Mutational analysis of a nanobody against a bacterial response regulator

The surface covered by the nanobody comprised a helix, the loop and strand that follow it, and part of the C-terminal helix of a two-component system response regulator from the Bacteroidota/Chlorobiota group. All structures and binding outcomes described here were computed, not measured.

Target sequence: MKPGSRILIVDDNDDFRFMLATALQNHGYLVTEAADGEEALTKLKTTNNDMAIVDLDMPKLNGLALSKKVKDAAPDFPIIMVTGYAQFYSAAEILSVGVDAFLQKPVPMEKLLDVINRM

Starting nanobody sequence: QVQLQESGGGLVQAGGSLRLSCAASGRTESIIAMGWFRQAPGKEREFVAAIIWVNGNTKYVDSVKGRFTISRDNSKNTVYLEMNSLKPEDTAVYYCGADTDLDFVYNSPESYNYWGQGTQVTVSS

Structure prediction before any mutation:
């Protein structure tokens, strides 16, 4: 994704989500924010987003379920999944969704920007 | 440990076809994805295609969509790259990579922790 692209961030941690949004904006991306999966689905319907970064560590809506729903409808829509608890997920769960990247937190900003640029 | 062996490279005229093979051996049960990358002289290794092992989902770089097909043989731990309508810009050493780590980016060489030796594909005009 080139600067000027719109990235949806889905994370229920307000501090982390604001920090990430600020960093991406400072690198020239437009940012749409959602605190949960229902808000994310609404934002995907009402705003043109070019990709998403989805936190799997959300207590109310499983980030895997969100990502699967999006990928079923739009297989080519890029999704980067992030988690601080990778050990609780199997490779079968993650990869069967069809995501483009799966990253363990903390993700250095330089690495995240490189991954975004590959999408 | 996983070992990868590519085969099927060669010299072909533009518009021609080749089929590359990559046979995996060793601890193949740990493989979660396999991919093809290519490297022309003086350039970095470039993503071509990947296949996700658990469900067979495929991914391609845009420049090869419709021309290249990645597939696997479930019984042989072998991945294929069928290359059709070859162009001179497809000339490169083609490398097979395997990812056994869950920290995964399908088109990043750094996500693949095992590599074959490479097979040369040369497309003459």

Residues were numbered sequentially along each chain, not by an antibody scheme. Each mutant was made from, and compared with, the best design so far, termed the baseline.

1. As a result of mutating isoleucine 52 to threonine and asparagine 55 to valine, predicted affinity held. In CDR2, Thr52 still touched the target's Leu95, while Val55 replaced a hydrogen bond to the backbone of target Ser96 with nonpolar contact. A new bond from binder Asn57 to the Leu95 backbone may have compensated. The baseline was kept.

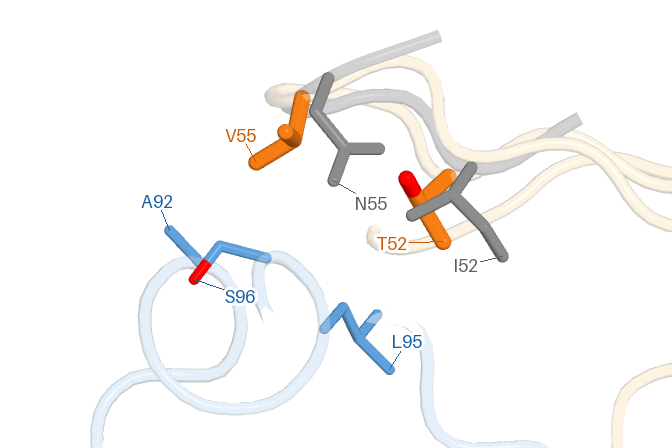
Isoleucine 52 to threonine and asparagine 55 to valine near target Ala92, Leu95 and Ser96, with old side chains gray, new ones orange and target residues blue. Throughout, dashed lines are the polar contacts of just the one model drawn; the text counts only contacts that most of the models share.

2. The consequence of mutating valine 54 to alanine and leucine 102 to valine was predicted to be preserved binding. Ala54 in CDR2 still reached the target's Ala92, and Val102 in CDR3 shifted from target Ala91 to Phe102. Binder Glu110 also gained a salt bridge with target Arg118. The smaller side chains appeared tolerable, but neither was adopted.

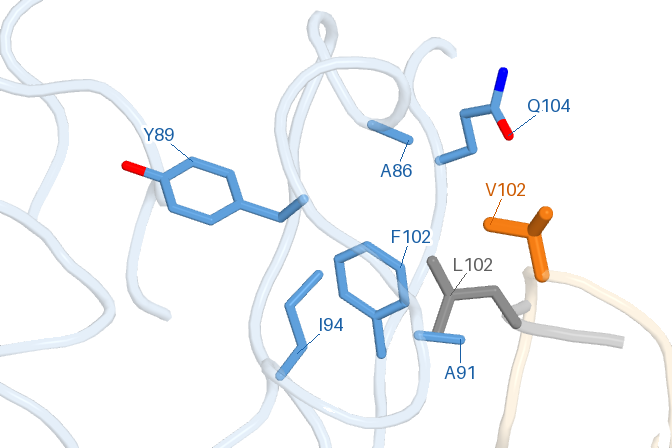
Leucine 102 to valine near target Ala91, Ile94 and Phe102.

3. With alanine 33 mutated to isoleucine, modelled binding improved. The CDR1 alanine had made no lasting contact, whereas isoleucine reached the target's Leu95, probably burying more of that hydrophobic side chain. Binder Phe104 also settled against target Val99, Asp100 and Ala101, although binder Asn107 lost its packing against target Arg118. This mutant became the baseline.

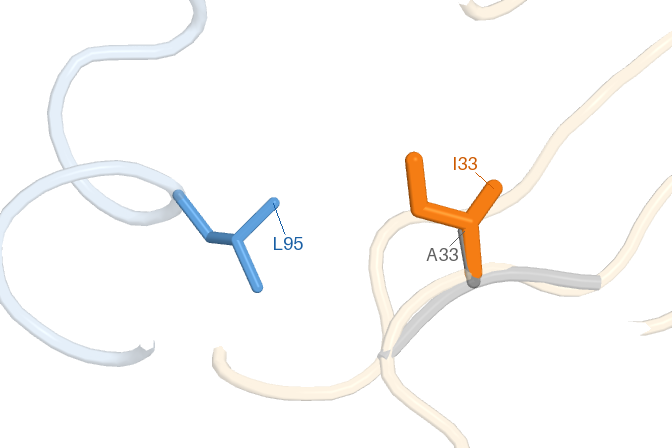
Alanine 33 to isoleucine beside target Leu95.

4. The predicted effect of mutating valine 105 to aspartate was strongly detrimental. This CDR3 valine had rested on the target's Ala101 and Val115, and the mutant could not be placed reliably on the target. Burying a carboxylate against these nonpolar residues would probably cost hydration with nothing in return. Valine was retained.

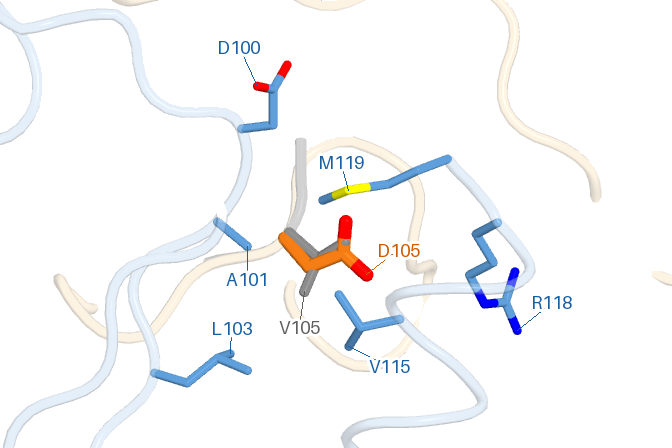
Valine 105 to aspartate near target Ala101, Leu103 and Val115.

5. For the mutant combining isoleucine 52 to leucine and phenylalanine 104 to leucine, predicted affinity fell sharply relative to the baseline. Ile52 had touched the target's Leu95, and Phe104 in CDR3 had spanned target Leu95 and Val99 through Phe102. No dependable complex emerged. Loss of the broad aromatic ring was a plausible cause, but the mutations were not separated here, and both were discarded.

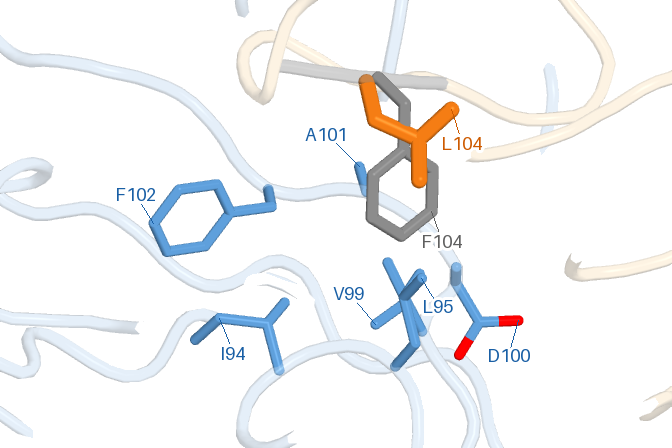
Phenylalanine 104 to leucine near target Leu95, Val99, Ala101 and Phe102.

6. Mutating valine 105 to tyrosine was predicted to strongly disfavor complex formation. The binding arrangement again became uncertain, and the mutation was rejected. Tyrosine was probably too large for the space that valine occupied against the target's Ala101 and Val115, suggesting a limit on size as well as charge.

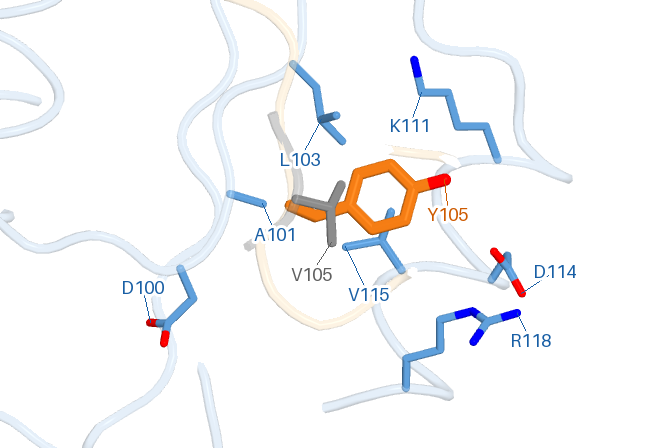
Valine 105 to tyrosine near target Ala101, Val115 and Arg118.

7. As a result of mutating valine 105 to threonine and tyrosine 106 to leucine, computed affinity was essentially unchanged. Threonine, which shares valine's branched shape, kept the contacts with the target's Ala101 and Val115. Leu106 preserved both the packing and the main-chain hydrogen bond with target Asp100, a bond that needs no particular side chain. Binder Phe104 shifted from target Val99 and Asp100 toward Ile94. The baseline stood.

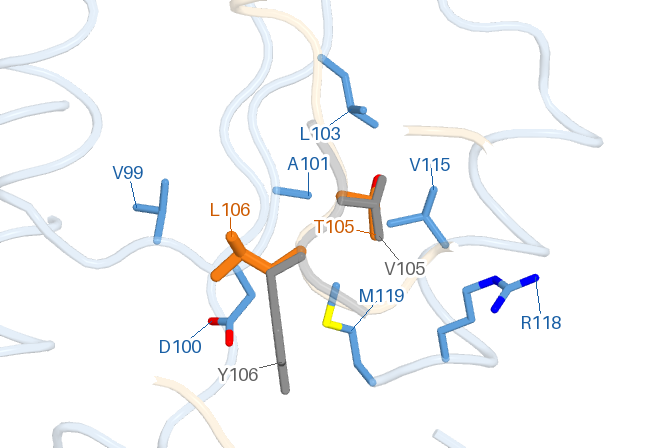
Valine 105 to threonine and tyrosine 106 to leucine near target Asp100, Ala101 and Val115.

8. The consequence of mutating isoleucine 32 to leucine and serine 108 to aspartate was greatly strengthened binding in the prediction. In CDR1, Leu32 touched the target's Ala91 as well as Leu95. In CDR3, Asp108 kept serine's contact with target Arg118 and added salt bridges to it and Lys111. Binder Asp103 also gained a hydrogen bond to target Gln104. Wider packing and complementary charge could each have contributed, and both mutations entered the baseline.

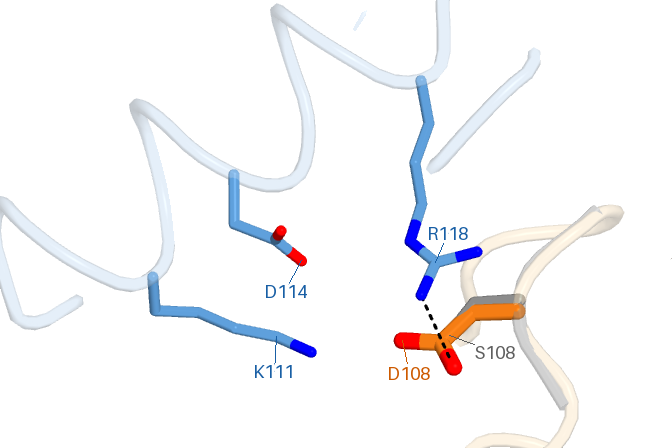
Serine 108 to aspartate near target Lys111, Asp114 and Arg118.

9. With leucine 102 mutated to tyrosine and valine 105 to glycine, modelled binding weakened greatly. Tyr102 gave up contact with the target's Ile94 but reached further, hydrogen bonding to the backbone of target Ala86 and Tyr89. Gly105 only grazed target Asp100 and Ala101 and no longer met Val115. The vacated valine site may have outweighed the new bonds, although neither mutation was tested alone. Neither was kept.

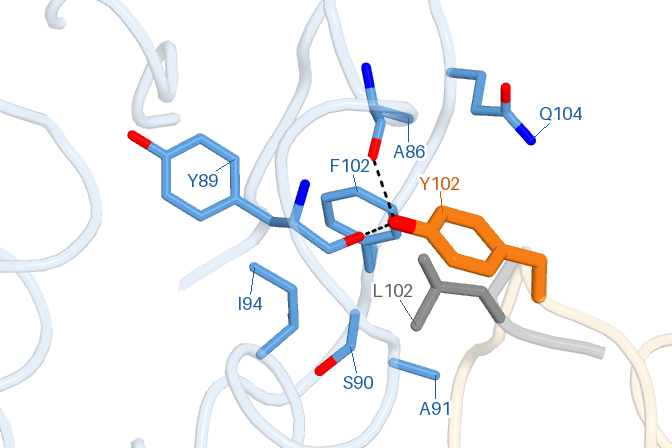
Leucine 102 to tyrosine near target Ala86, Tyr89, Ala91 and Phe102.

10. The expected effect on affinity of mutating phenylalanine 104 to methionine was severely detrimental. Methionine kept the main-chain hydrogen bond with the target's Phe102 and touched Leu95 and Ala101, but lost the packing against Val99, Asp100 and Phe102. Binder Ile33 and Val54 also parted from target Leu95. A flexible chain apparently could not replace the flat ring in supporting this cluster, and phenylalanine stayed.

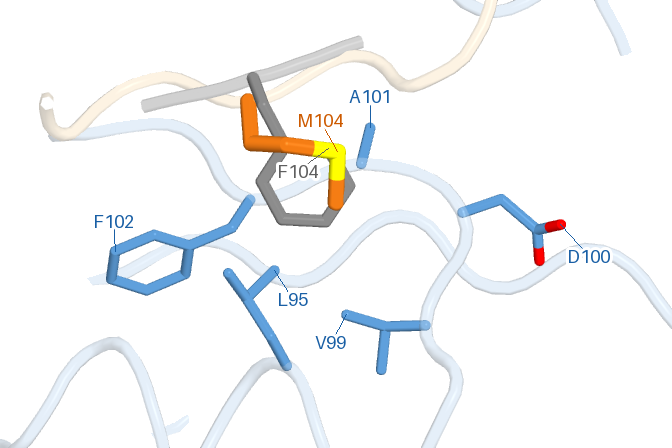
Phenylalanine 104 to methionine near target Leu95, Ala101 and Phe102.

11. For the mutant combining aspartate 101 to lysine and aspartate 103 to glutamate, predicted affinity rose. CDR3 position 101 made no persistent contact with either side chain. Glu103 still lay against the target's Leu103 and Gln104 and bonded to the Gln104 backbone, but lost the bond to its side chain. These contacts did not explain the gain. Both mutations were carried into the baseline.

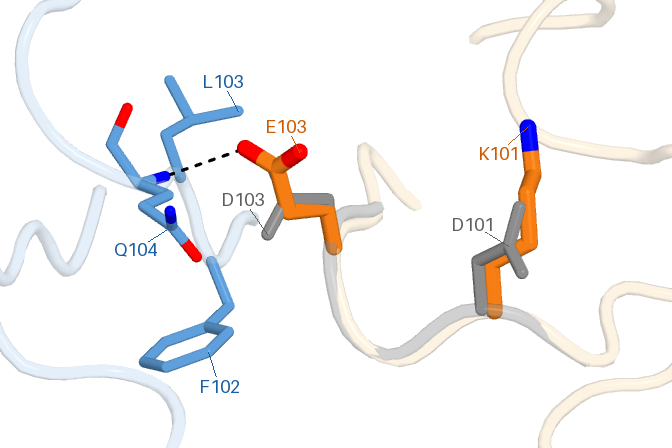
Aspartate 101 to lysine and aspartate 103 to glutamate, with target Phe102, Leu103 and Gln104.

12. Mutating valine 54 to threonine and asparagine 55 to aspartate was predicted to leave complex formation unaffected. Val54 had contacted the target's Ala92, Leu95 and Ser96, and Asn55 had bonded to the Ser96 backbone. Both more polar replacements merely brushed this helix, suggesting that the CDR2 tip contributed little. The baseline was unchanged.

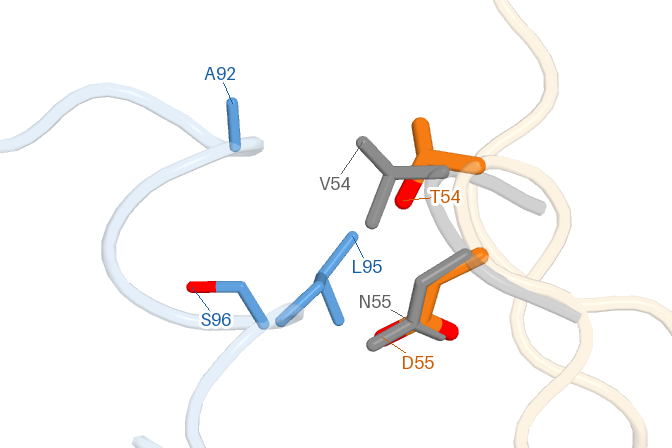
Valine 54 to threonine and asparagine 55 to aspartate near target Ala92, Leu95 and Ser96.

13. As a result of mutating asparagine 55 to glycine and aspartate 108 to serine, predicted affinity stayed about the same. Gly55 lost the bond to the target's Ser96. Ser108 still touched target Arg118, giving up the salt bridge but also an unfavorable proximity to target Asp114. Binder Glu103 meanwhile paired with target Lys111. These changes may have balanced, and Asp108 appeared dispensable in this setting. The mutant was not adopted.

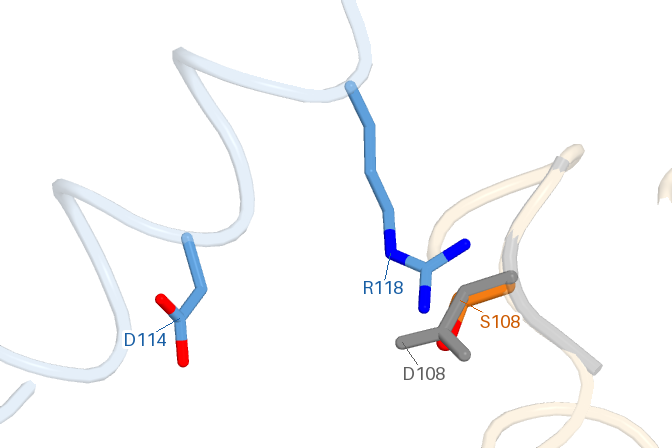
Aspartate 108 to serine near target Asp114 and Arg118.

14. The consequence of mutating phenylalanine 104 to leucine alone was much weaker predicted binding. Leucine retained the main-chain bond to the target's Phe102 but none of the ring's packing. Binder Ile33 lost target Leu95, and binder Glu103 lost its bond to target Gln104. As with methionine, hydrophobicity seemed insufficient without the ring's shape. This rejected mutation could also have accounted for the outcome of mutant 5.

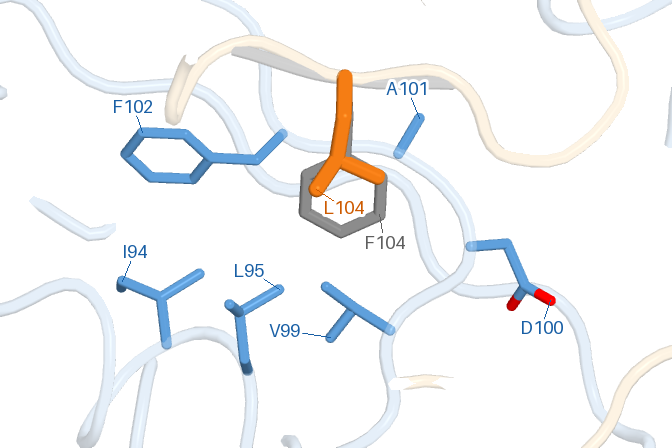
Phenylalanine 104 to leucine near target Leu95, Val99, Ala101 and Phe102.

15. With aspartate 108 mutated to arginine, computed binding weakened sharply. Arginine formed a salt bridge with the target's Asp114 and touched Val115, but put a positive charge beside target Arg118, which also lost its bond to the backbone of binder Asn107. Since serine had been tolerated, repulsion or bulk was a likelier cause than the missing acid. Aspartate was retained.

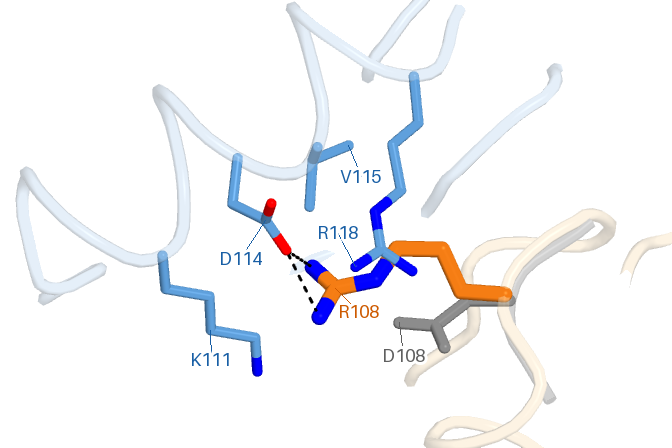
Aspartate 108 to arginine near target Asp114, Val115 and Arg118.

16. The modelled effect on affinity of mutating asparagine 107 to isoleucine was detrimental. This CDR3 asparagine had hydrogen bonded to the target's Arg118 through both its backbone and its side chain. Isoleucine instead lay against target Arg118 and Met119. Nonpolar contact apparently did not repay the lost bonds, even with a new one from binder Tyr106 to target Asp100. The baseline was kept.

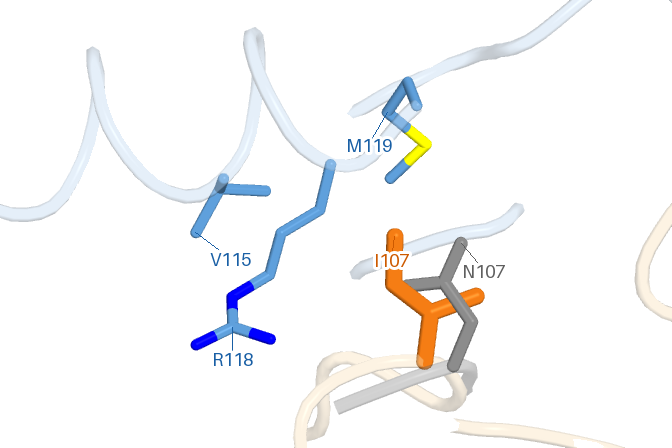
Asparagine 107 to isoleucine near target Val115, Arg118 and Met119.

17. For the mutant combining valine 105 to proline and tyrosine 106 to phenylalanine, predicted affinity fell steeply. No reliable binding mode was found, and both mutations were dropped. Proline may have distorted the segment that paired with the target's Asp100 and Phe102, or fitted poorly against Ala101 and Val115. It was the likelier cause, given the earlier tolerance of leucine at binder position 106, but was not tested alone.

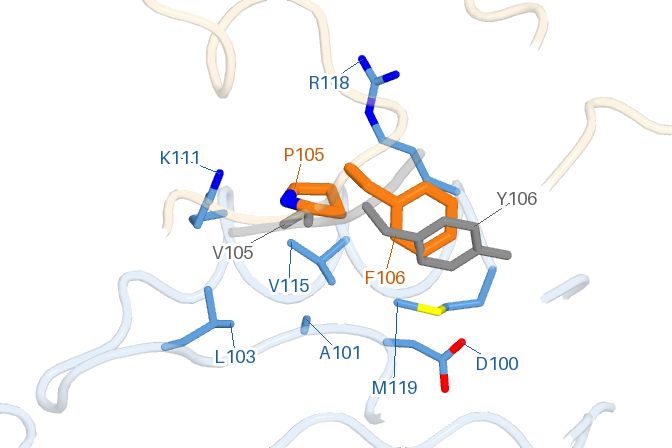
Valine 105 to proline and tyrosine 106 to phenylalanine near target Asp100, Ala101 and Val115.

18. Mutating leucine 102 to histidine was predicted to leave complex formation largely unaffected. Histidine abandoned the target's Ala91, Ile94 and Phe102, touched Ala86 and Gln87, and bonded to the backbone of Ala86 and Tyr89. Polar contacts seemingly offset the lost packing. Tyrosine had made the same bonds in mutant 9, which further implicated Gly105 in that result. Leucine was retained.

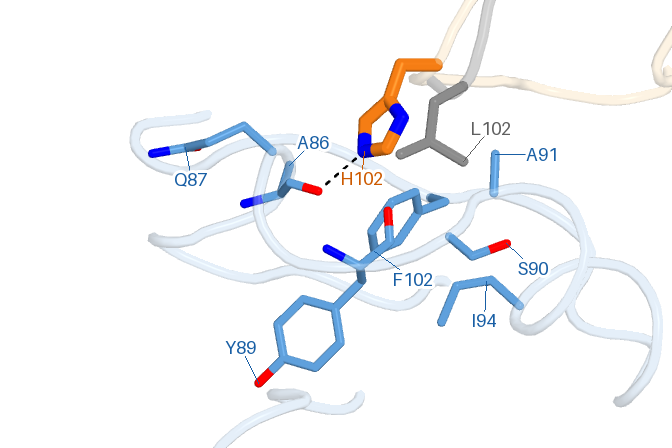
Leucine 102 to histidine near target Ala86, Gln87 and Tyr89.

The best design overall was mutant 11, which carried Leu32, Ile33, Lys101, Glu103 and Asp108. It was predicted to bind far better than the starting nanobody, with a confidently modelled interface.

Final nanobody sequence: QVQLQESGGGLVQAGGSLRLSCAASGRTESILIMGWFRQAPGKEREFVAAIIWVNGNTKYVDSVKGRFTISRDNSKNTVYLEMNSLKPEDTAVYYCGADTKLEFVYNDPESYNYWGQGTQVTVSS

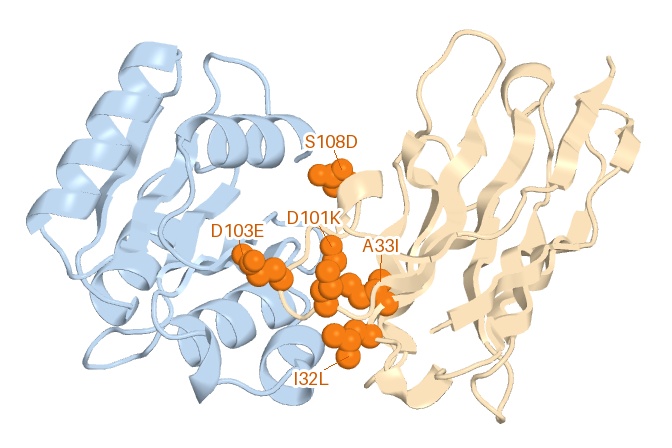
The final complex, with the target pale blue, the binder pale orange and side chains that differ from the start shown as orange spheres.

The predictions favored a binder that enclosed the target's Leu95 with hydrophobic side chains, including Leu32 and Ile33, and paired its CDR3 backbone with target Asp100 and Phe102. Binder positions 104 and 105 appeared to carry this arrangement. Position 104 needed the phenylalanine ring, for which leucine and methionine were poor substitutes. Position 105 suited a small branched residue, valine or threonine, against target Ala101 and Val115. Aspartate and tyrosine were strongly disfavored there, as were mutants containing glycine or proline.

Beside the target's Arg118, the predictions favored hydrogen-bonding asparagine over isoleucine at binder position 107, and aspartate or serine over arginine at 108. Lys101 and Glu103 were favored as a pair, for reasons that remained unclear. Binder positions 52, 54, 55, 102 and 106 each accepted some substitution without predicted gain. The changes most to be avoided were those that removed the ring at 104, overfilled, emptied or charged the site at 105, or placed a large positive side chain next to target Arg118.